Scientist: An arginine stands out on a helix of our target, dynein light chain roadblock from Percomorphaceae fish, beside a largely hydrophobic patch. Our binder is a nanobody, and I number each chain sequentially, without an antibody scheme.

The target is: MAEVEETLKRIQAQKGVQGLIIVNSDGIPIRSTLDNTSTVHYAGLIHQLVMKARSTIRDIDPLNDLTFLRLRSKKNEIMIAPDKDYFMIVIQNPSD

The starting nanobody is: QVQLVESGGGLVQAGGSLRLSCAASGRTFSIKAMGWFRQAPGKEREIVGAIIRMFDLPYYADSVRGRVTISRDYAQNTVYLQMNSLKPEDTAVYYCAALGRFSIEALLNPEEYDYWGQGTQVTVSS

Co-folded model of the target and the binder:
Amino acid sequence: MAEVEETLKRIQAQKGVQGLIIVNSDGIPIRSTLDNTSTVHYAGLIHQLVMKARSTIRDIDPLNDLTFLRLRSKKNEIMIAPDKDYFMIVIQNPSD
Amino acid sequence: QVQLVESGGGLVQAGGSLRLSCAASGRTFSIKAMGWFRQAPGKEREIVGAIIRMFDLPYYADSVRGRVTISRDYAQNTVYLQMNSLKPEDTAVYYCAALGRFSIEALLNPEEYDYWGQGTQVTVSS
């Protein structure tokens, strides 16, 4: 428990990472380095986006599946790696 | 379905450097994280560091923090452990391992890793 939280904080300390969130398949956050309000906000919006991206990939090729989604915006980059039971969401500074 | 092969171990003087390699083959697409572990005689296997593959995010254990770097080549089929300022207490068999799922809880726990290499010996003399 404390070891997991420390591990998350140490990963967040790397390379301009702003936040890390792990979300289950229903969109419920399980772990986060962000405050609760931000965590729920990101998790809900990203869950909807991932579902749409996954369906898009499947519609293009039914034998395919989404493995990674990267959103680059003016202020940050949001990277999402879906897995069977979870998404991992990383918010970081724009890549330099 | 994933095979891991370590290389680069050997004998090195204290204060020296060594670079270990871990080549992955097979269904490497399923790999979510790669870990480096070590086991000294009479001790339990312990994490040295890990990298969360898709995010290129490394983790380093306190005992080696500031002295090691994990990197990948292009194509992401090989992971390196660069070790600097080596100490006699770094003497161990070093193992590469791969984790097929996201789990921060599993990242540090050798029992959770799905695939393992055979290990490579690192010996640091004084």

How do they meet?

Colleague: The structures and binding effects are all computed, so however plausible, none is a measurement. That arginine, R10, forms a salt bridge with the binder's framework D62 and a hydrogen bond with its Y60 backbone. The binder's CDR2 covers target strand residues M79, A81, M88 and V90 and loop residue F68, while CDR3 reaches the helix around T7 and the strand residue D83.

Scientist: The starting sequence is our working design. What does S103→L in CDR3 do?

Colleague: Predicted binding is unchanged. The serine has no steady target contact, and leucine only grazes the target's Y86. Elsewhere, the binder's Y60 loses its hydrogen bond and I104 loses some helix packing. We keep serine.

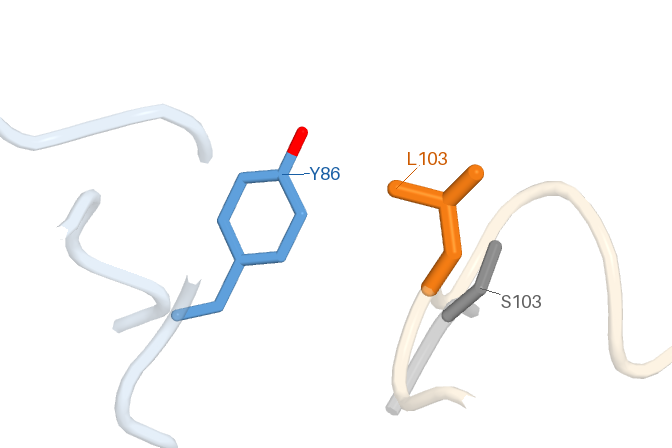
S103→L near target Y86, with the old side chain gray, the new one orange and target residues blue. Each close-up shows one of several predicted models, with close polar atoms joined by dashes; some don't hold up in repeat predictions, and the text doesn't count them.

Scientist: And its neighbor, with F102→P?

Colleague: Predicted binding is greatly reduced. F102 rests against the target's A81, D83 and M88, and its backbone hydrogen-bonds to D83. The variant has no reliable placement on the target. Proline lacks an amide hydrogen and restricts the backbone, so it may disrupt that pairing.

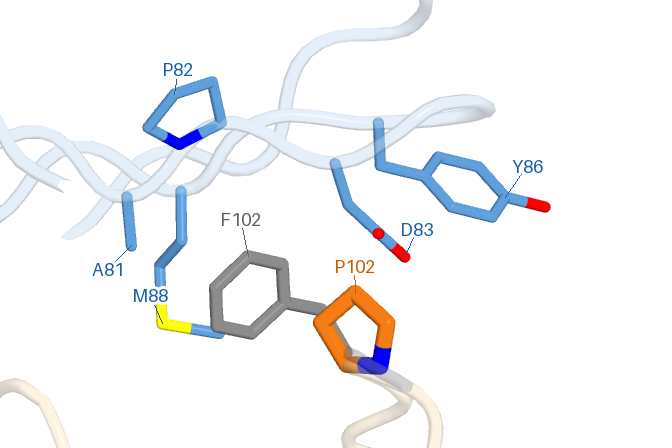
F102→P with target A81, D83, Y86 and M88.

Scientist: What about F55→R in CDR2 together with F102→W?

Colleague: That pair is predicted to weaken binding severely, and no dependable complex emerges. F55 normally sits among the target's F68, M79, I80, A81, M88 and V90, a greasy setting likely to suit a charge poorly. Tryptophan could also crowd position 102, but the two effects can't be separated.

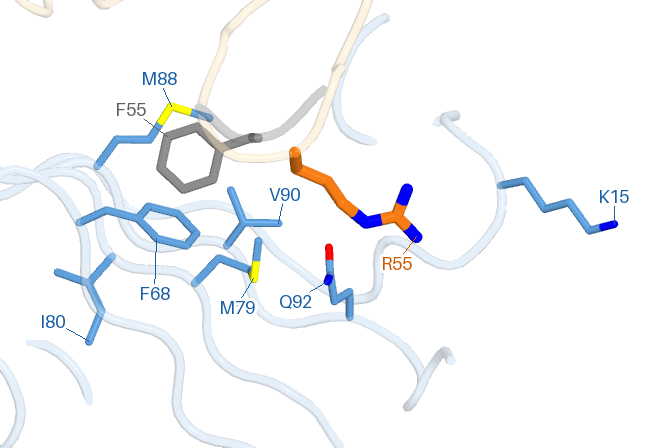
F55→R with target F68, M79, M88 and V90.

Scientist: Suppose position 55 stays hydrophobic, with F55→L alone?

Colleague: Predicted binding is reduced, and the binder's position becomes uncertain. Hydrophobicity alone seems insufficient. I infer that the broad, flat phenyl ring spans this patch in a way the smaller leucine cannot. F55 stays.

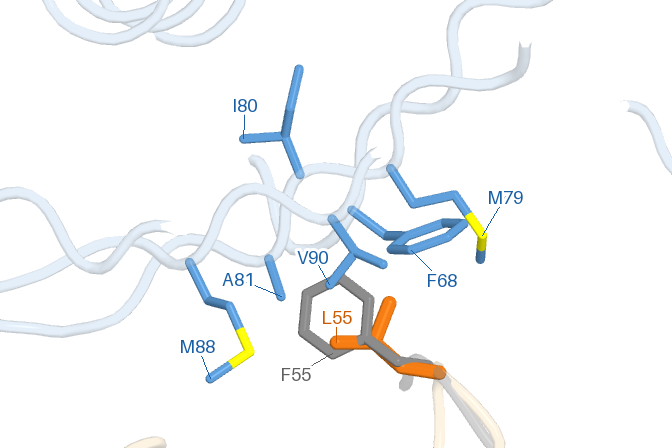
F55→L with target F68, M79, A81, M88 and V90.

Scientist: How does I52→L in CDR2 fare with F102→L in CDR3?

Colleague: Together they improve predicted binding, and this becomes the working design. I52 packs against the target's M88, whereas L52 only brushes M88 and I11. L102 keeps the phenylalanine's contacts and adds packing and a backbone hydrogen bond with the target's Y86. Leucine may fit that strand edge more comfortably, though neither replacement can take sole credit.

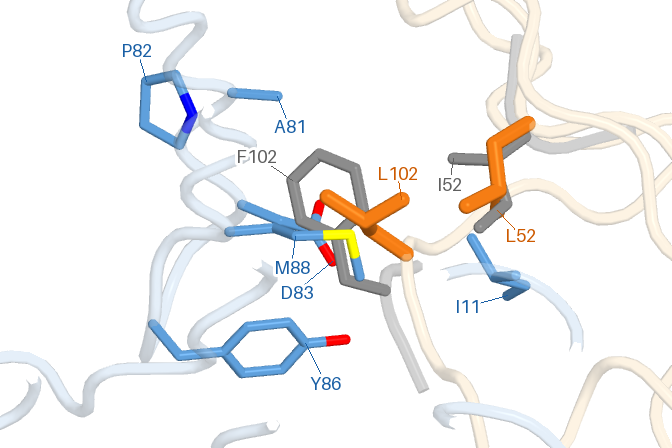
F102→L and I52→L with target I11, A81, D83, Y86 and M88.

Scientist: From there, what happens with M54→I in CDR2?

Colleague: Predicted binding is sharply reduced. M54 lies against the target's F68, and with isoleucine the complex can't be modelled with confidence. Branching near the backbone might disturb the loop in this setting, but the contacts don't establish a cause.

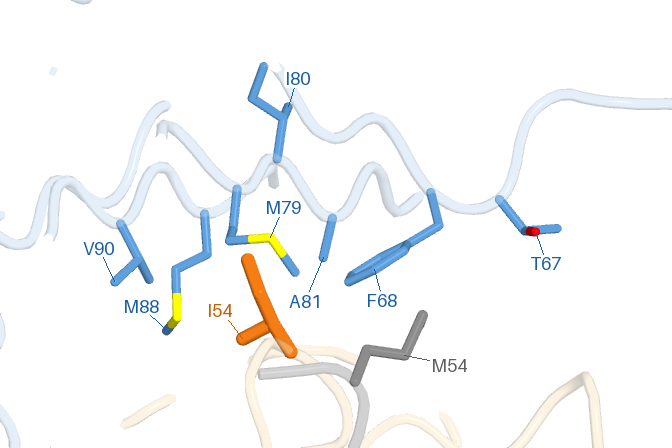
M54→I with target T67, F68 and A81.

Scientist: And M54→L combined with F55→Y?

Colleague: This variant is predicted to weaken binding greatly, with no trustworthy arrangement of the chains. Both original residues touch the target's F68. Tyrosine keeps the ring but may push a hydroxyl into the nonpolar patch, although leucine at 54 could be responsible too.

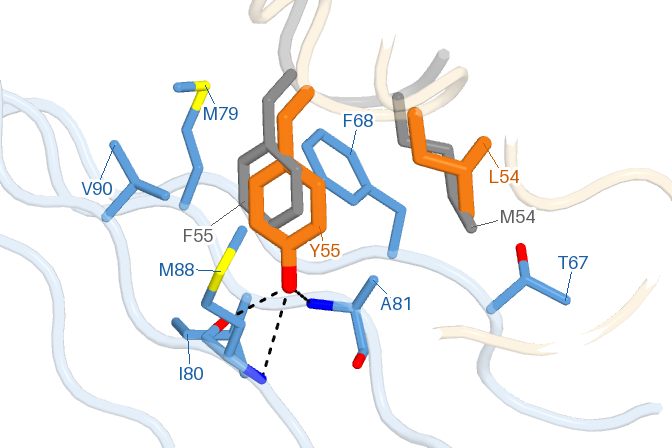
F55→Y and M54→L with target F68, M79, M88 and V90.

Scientist: What if M54→I comes with G100→L and A106→G in CDR3?

Colleague: Predicted binding is heavily reduced, again without a credible docking. Neither G100 nor A106 has a steady target contact beforehand. Since M54→I alone gives a similar result, this says little about the other two. We carry none forward.

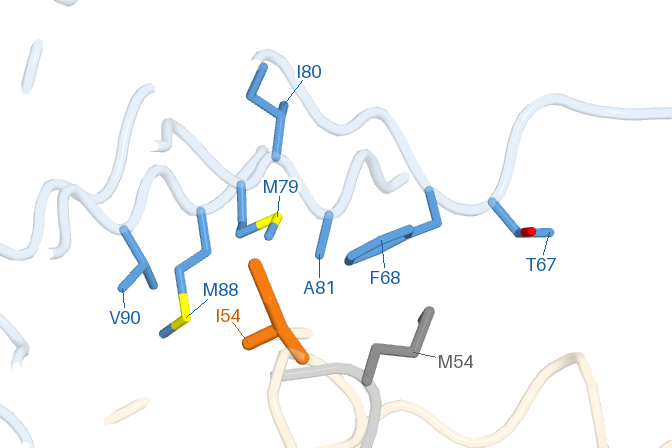
M54→I with target F68, M79, A81 and M88.

Scientist: And M54→I with A33→I in CDR1 and R53→I in CDR2?

Colleague: This combination is predicted to strengthen binding, and all three enter the working design. I54 packs against the target's F68 as methionine does, and the binder's L57 gains contact with V17. Positions 33 and 53 make no steady target contact before or after. One or both may reshape or support CDR2 so that it accommodates I54, which shows how much a replacement can depend on its neighbors.

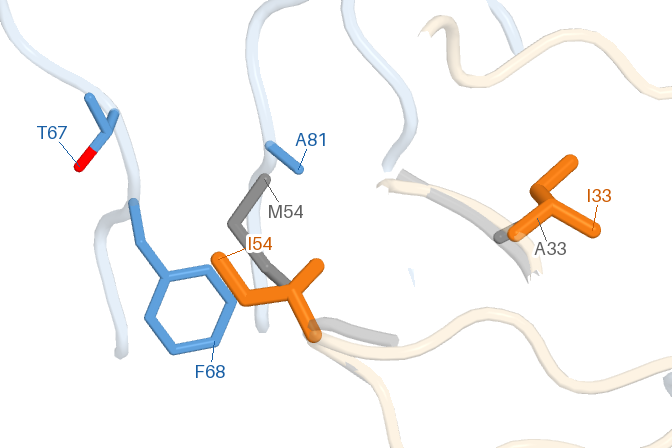
M54→I and A33→I with target T67, F68 and A81.

Scientist: What does G100→L do by itself on that design?

Colleague: It leaves predicted binding essentially unchanged. Glycine and leucine both make only glancing contact with the target's D83, so the added bulk apparently finds nothing to grip. We retain glycine.

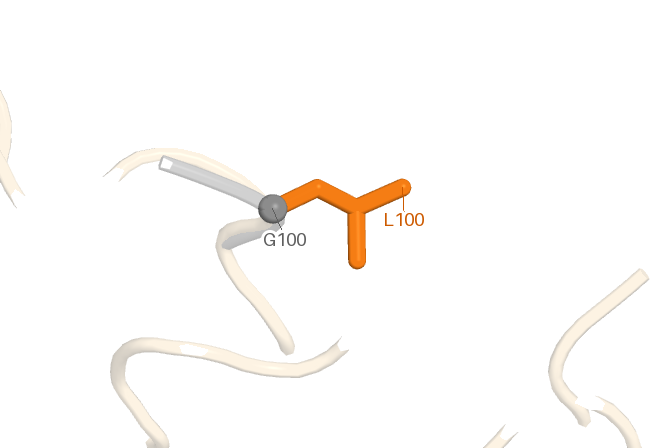
G100→L, with no target residue close enough to be drawn.

Scientist: How about L52→A in CDR2?

Colleague: Predicted binding is reduced by a wide margin. L52 now packs against the target's M88, which alanine doesn't reach. The binder's L57 also trades V17 for Q14, and I104 loses V4. Leucine probably both fills space over M88 and braces the nearby side chains.

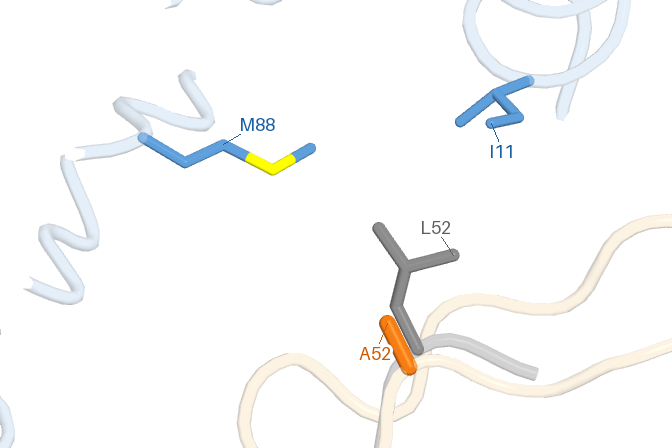
L52→A with target I11 and M88.

Scientist: Take I54→V and L57→F in CDR2, plus L107→Y in CDR3.

Colleague: Those three are predicted to weaken binding substantially. V54 still touches the target's F68, F57 adds Q14 to the leucine's contacts, and Y107 makes new hydrogen bonds to T7 and R10. The binder's K32 also bonds to the target's P82 backbone. However, F55 loses F68, P58 loses Q14 and Y59 loses T7. The new contacts may come at the cost of CDR2's seating, though I can't blame one replacement.

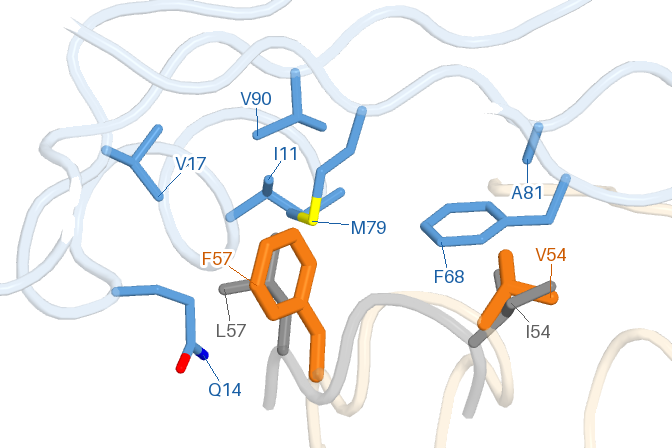
L57→F and I54→V with target I11, Q14, V17, F68 and V90.

Scientist: And L107→V on its own?

Colleague: Predicted binding is reduced. Neither side chain touches the target steadily. The binder's I104 gains target I22 while L57 loses V17, so the effect looks indirect, and the contacts don't really explain it. L107 remains.

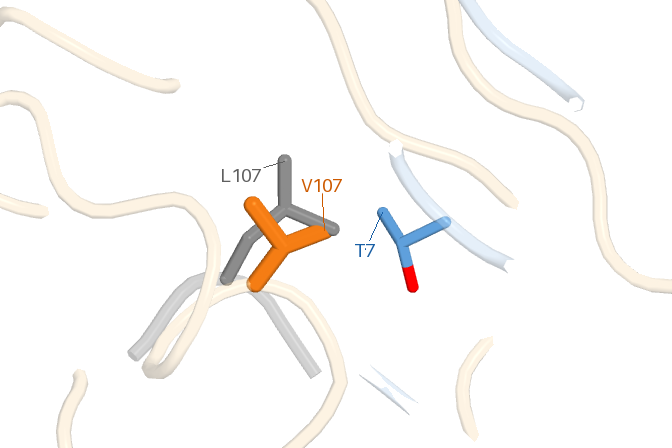
L107→V near target T7.

Scientist: What does S103→L do in the present working design?

Colleague: Here predicted binding is improved, and we keep it. Leucine only skims the target's D83, where serine has no steady contact. But the binder's R101 now packs against D83 and K84 and forms a salt bridge with D83. L103 may help orient that arginine, a benefit not seen in the starting design.

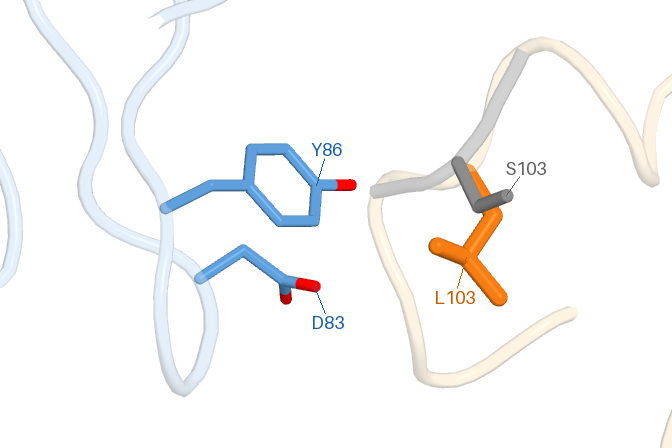
S103→L with target D83 and Y86.

Scientist: Next door, what about I104→T?

Colleague: That replacement is predicted to weaken binding. I104 nestles among the target's T7, L8, I22 and M88, between helix and strands. Threonine keeps only L8 and M88, and the binder's L57 loses V17. A smaller, more polar side chain probably fills this hydrophobic recess less well.

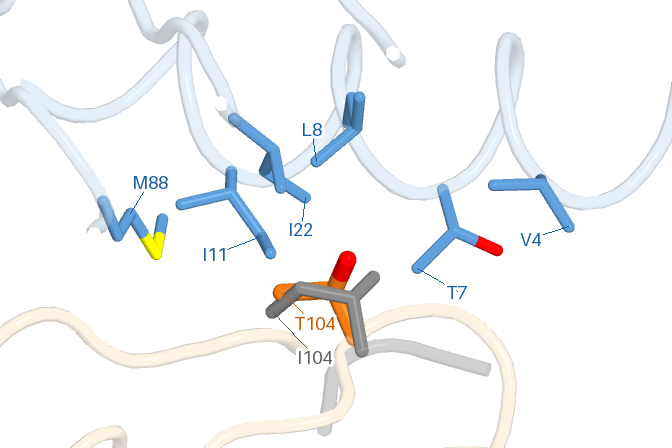
I104→T with target T7, L8, I22 and M88.

Scientist: How do I54→P and L57→S in CDR2 fare with L103→I in CDR3?

Colleague: Predicted binding is reduced. P54 keeps the target's F68 and adds A81, and I103 grazes D83 as leucine does. Serine, though, gives up L57's packing on I11, V17 and V90, leaving only faint contact with I11 and V90. That loss is a plausible cause, though not isolated, and it comes despite binder Y60 reaching Q14 and E105 forming a salt bridge with target R31.

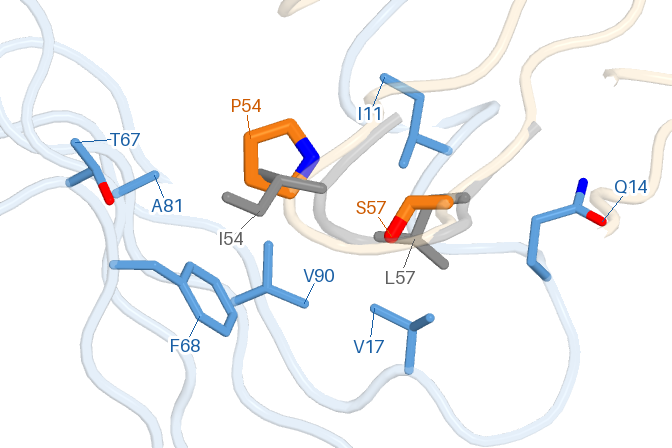
L57→S and I54→P with target I11, V17, F68, A81 and V90.

Scientist: What about a polar residue at 54, with I54→Q?

Colleague: Predicted binding is about the same. Glutamine preserves the packing against the target's F68 and adds a hydrogen bond to the T67 backbone. The cost of removing water from its amide may offset that bond. I54 stays in the working design.

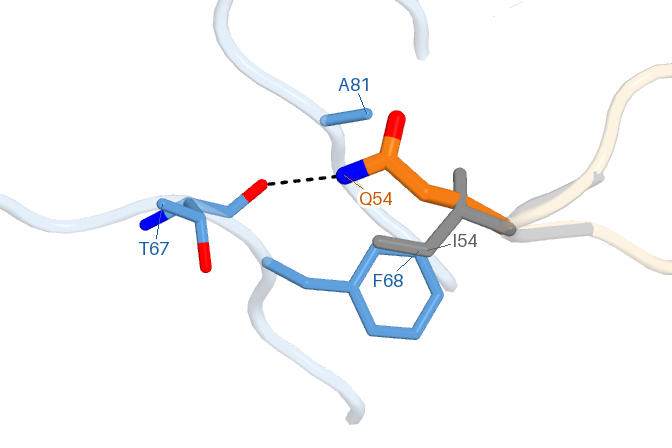
I54→Q with target T67, F68 and A81.

Scientist: And L102→F, restoring the original residue?

Colleague: It is predicted to weaken binding markedly. Both residues pack against the target's D83 and make a backbone hydrogen bond to it. Phenylalanine adds A81 and Y86, including another backbone bond, but loses M88, and the binder's R101 stops packing against D83 and K84. The ring, which reaches M88 in the starting design, seems to suit the remodelled loops less well. We keep leucine.

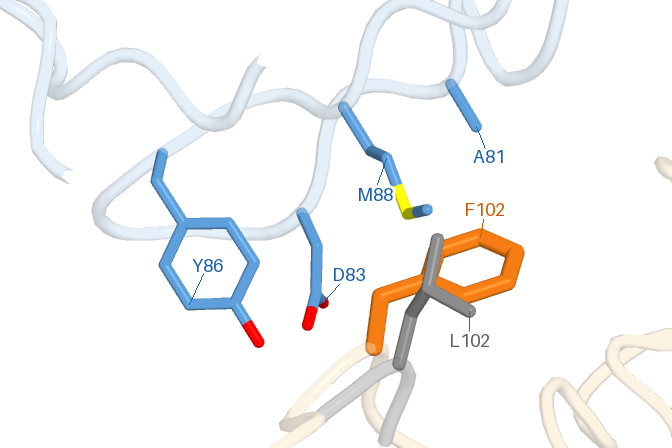
L102→F with target A81, D83, Y86 and M88.

Scientist: Which design comes out best overall?

Colleague: The working design, carrying A33→I, I52→L, R53→I, M54→I, F102→L and S103→L. Its predicted binding is greatly improved over the start, and its interface is modelled with confidence.

Its sequence is: QVQLVESGGGLVQAGGSLRLSCAASGRTFSIKIMGWFRQAPGKEREIVGAILIIFDLPYYADSVRGRVTISRDYAQNTVYLQMNSLKPEDTAVYYCAALGRLLIEALLNPEEYDYWGQGTQVTVSS

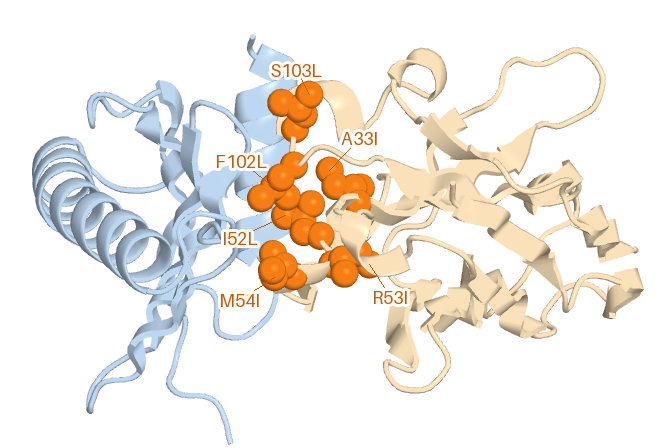
The whole final complex, with the target pale blue, the binder pale orange and side chains that differ from the start as orange spheres.

Scientist: So what does this target want from a binder?

Colleague: The predictions favor a well-fitted hydrophobic center. That means phenylalanine at binder position 55 over the target's F68, M79, A81, M88 and V90, leucines at 52 and 102 against M88, and isoleucine at 104 between helix and strands. L57 covers I11, V17 and V90, though it is never varied alone. Position 54 lies against F68 and accepts isoleucine or glutamine once 33 and 53 are isoleucines.

Polar contacts border that center. The target's R10 meets binder D62 and the Y60 backbone, with Y59 packed alongside, though these positions go untested. The target's D83 meets the backbone at 102 and the R101 side chain, apparently helped by L103. Positions with little or no direct contact, including 107, can still matter.

The predictions argue against shrinking 52, 55 or 104, against proline at 102, and against returning phenylalanine there in the final design. Charged or polar residues at 55 look unpromising, although they appear only in combinations. Extra hydrogen bonds bring no assured gain, especially when the hydrophobic packing loosens around them.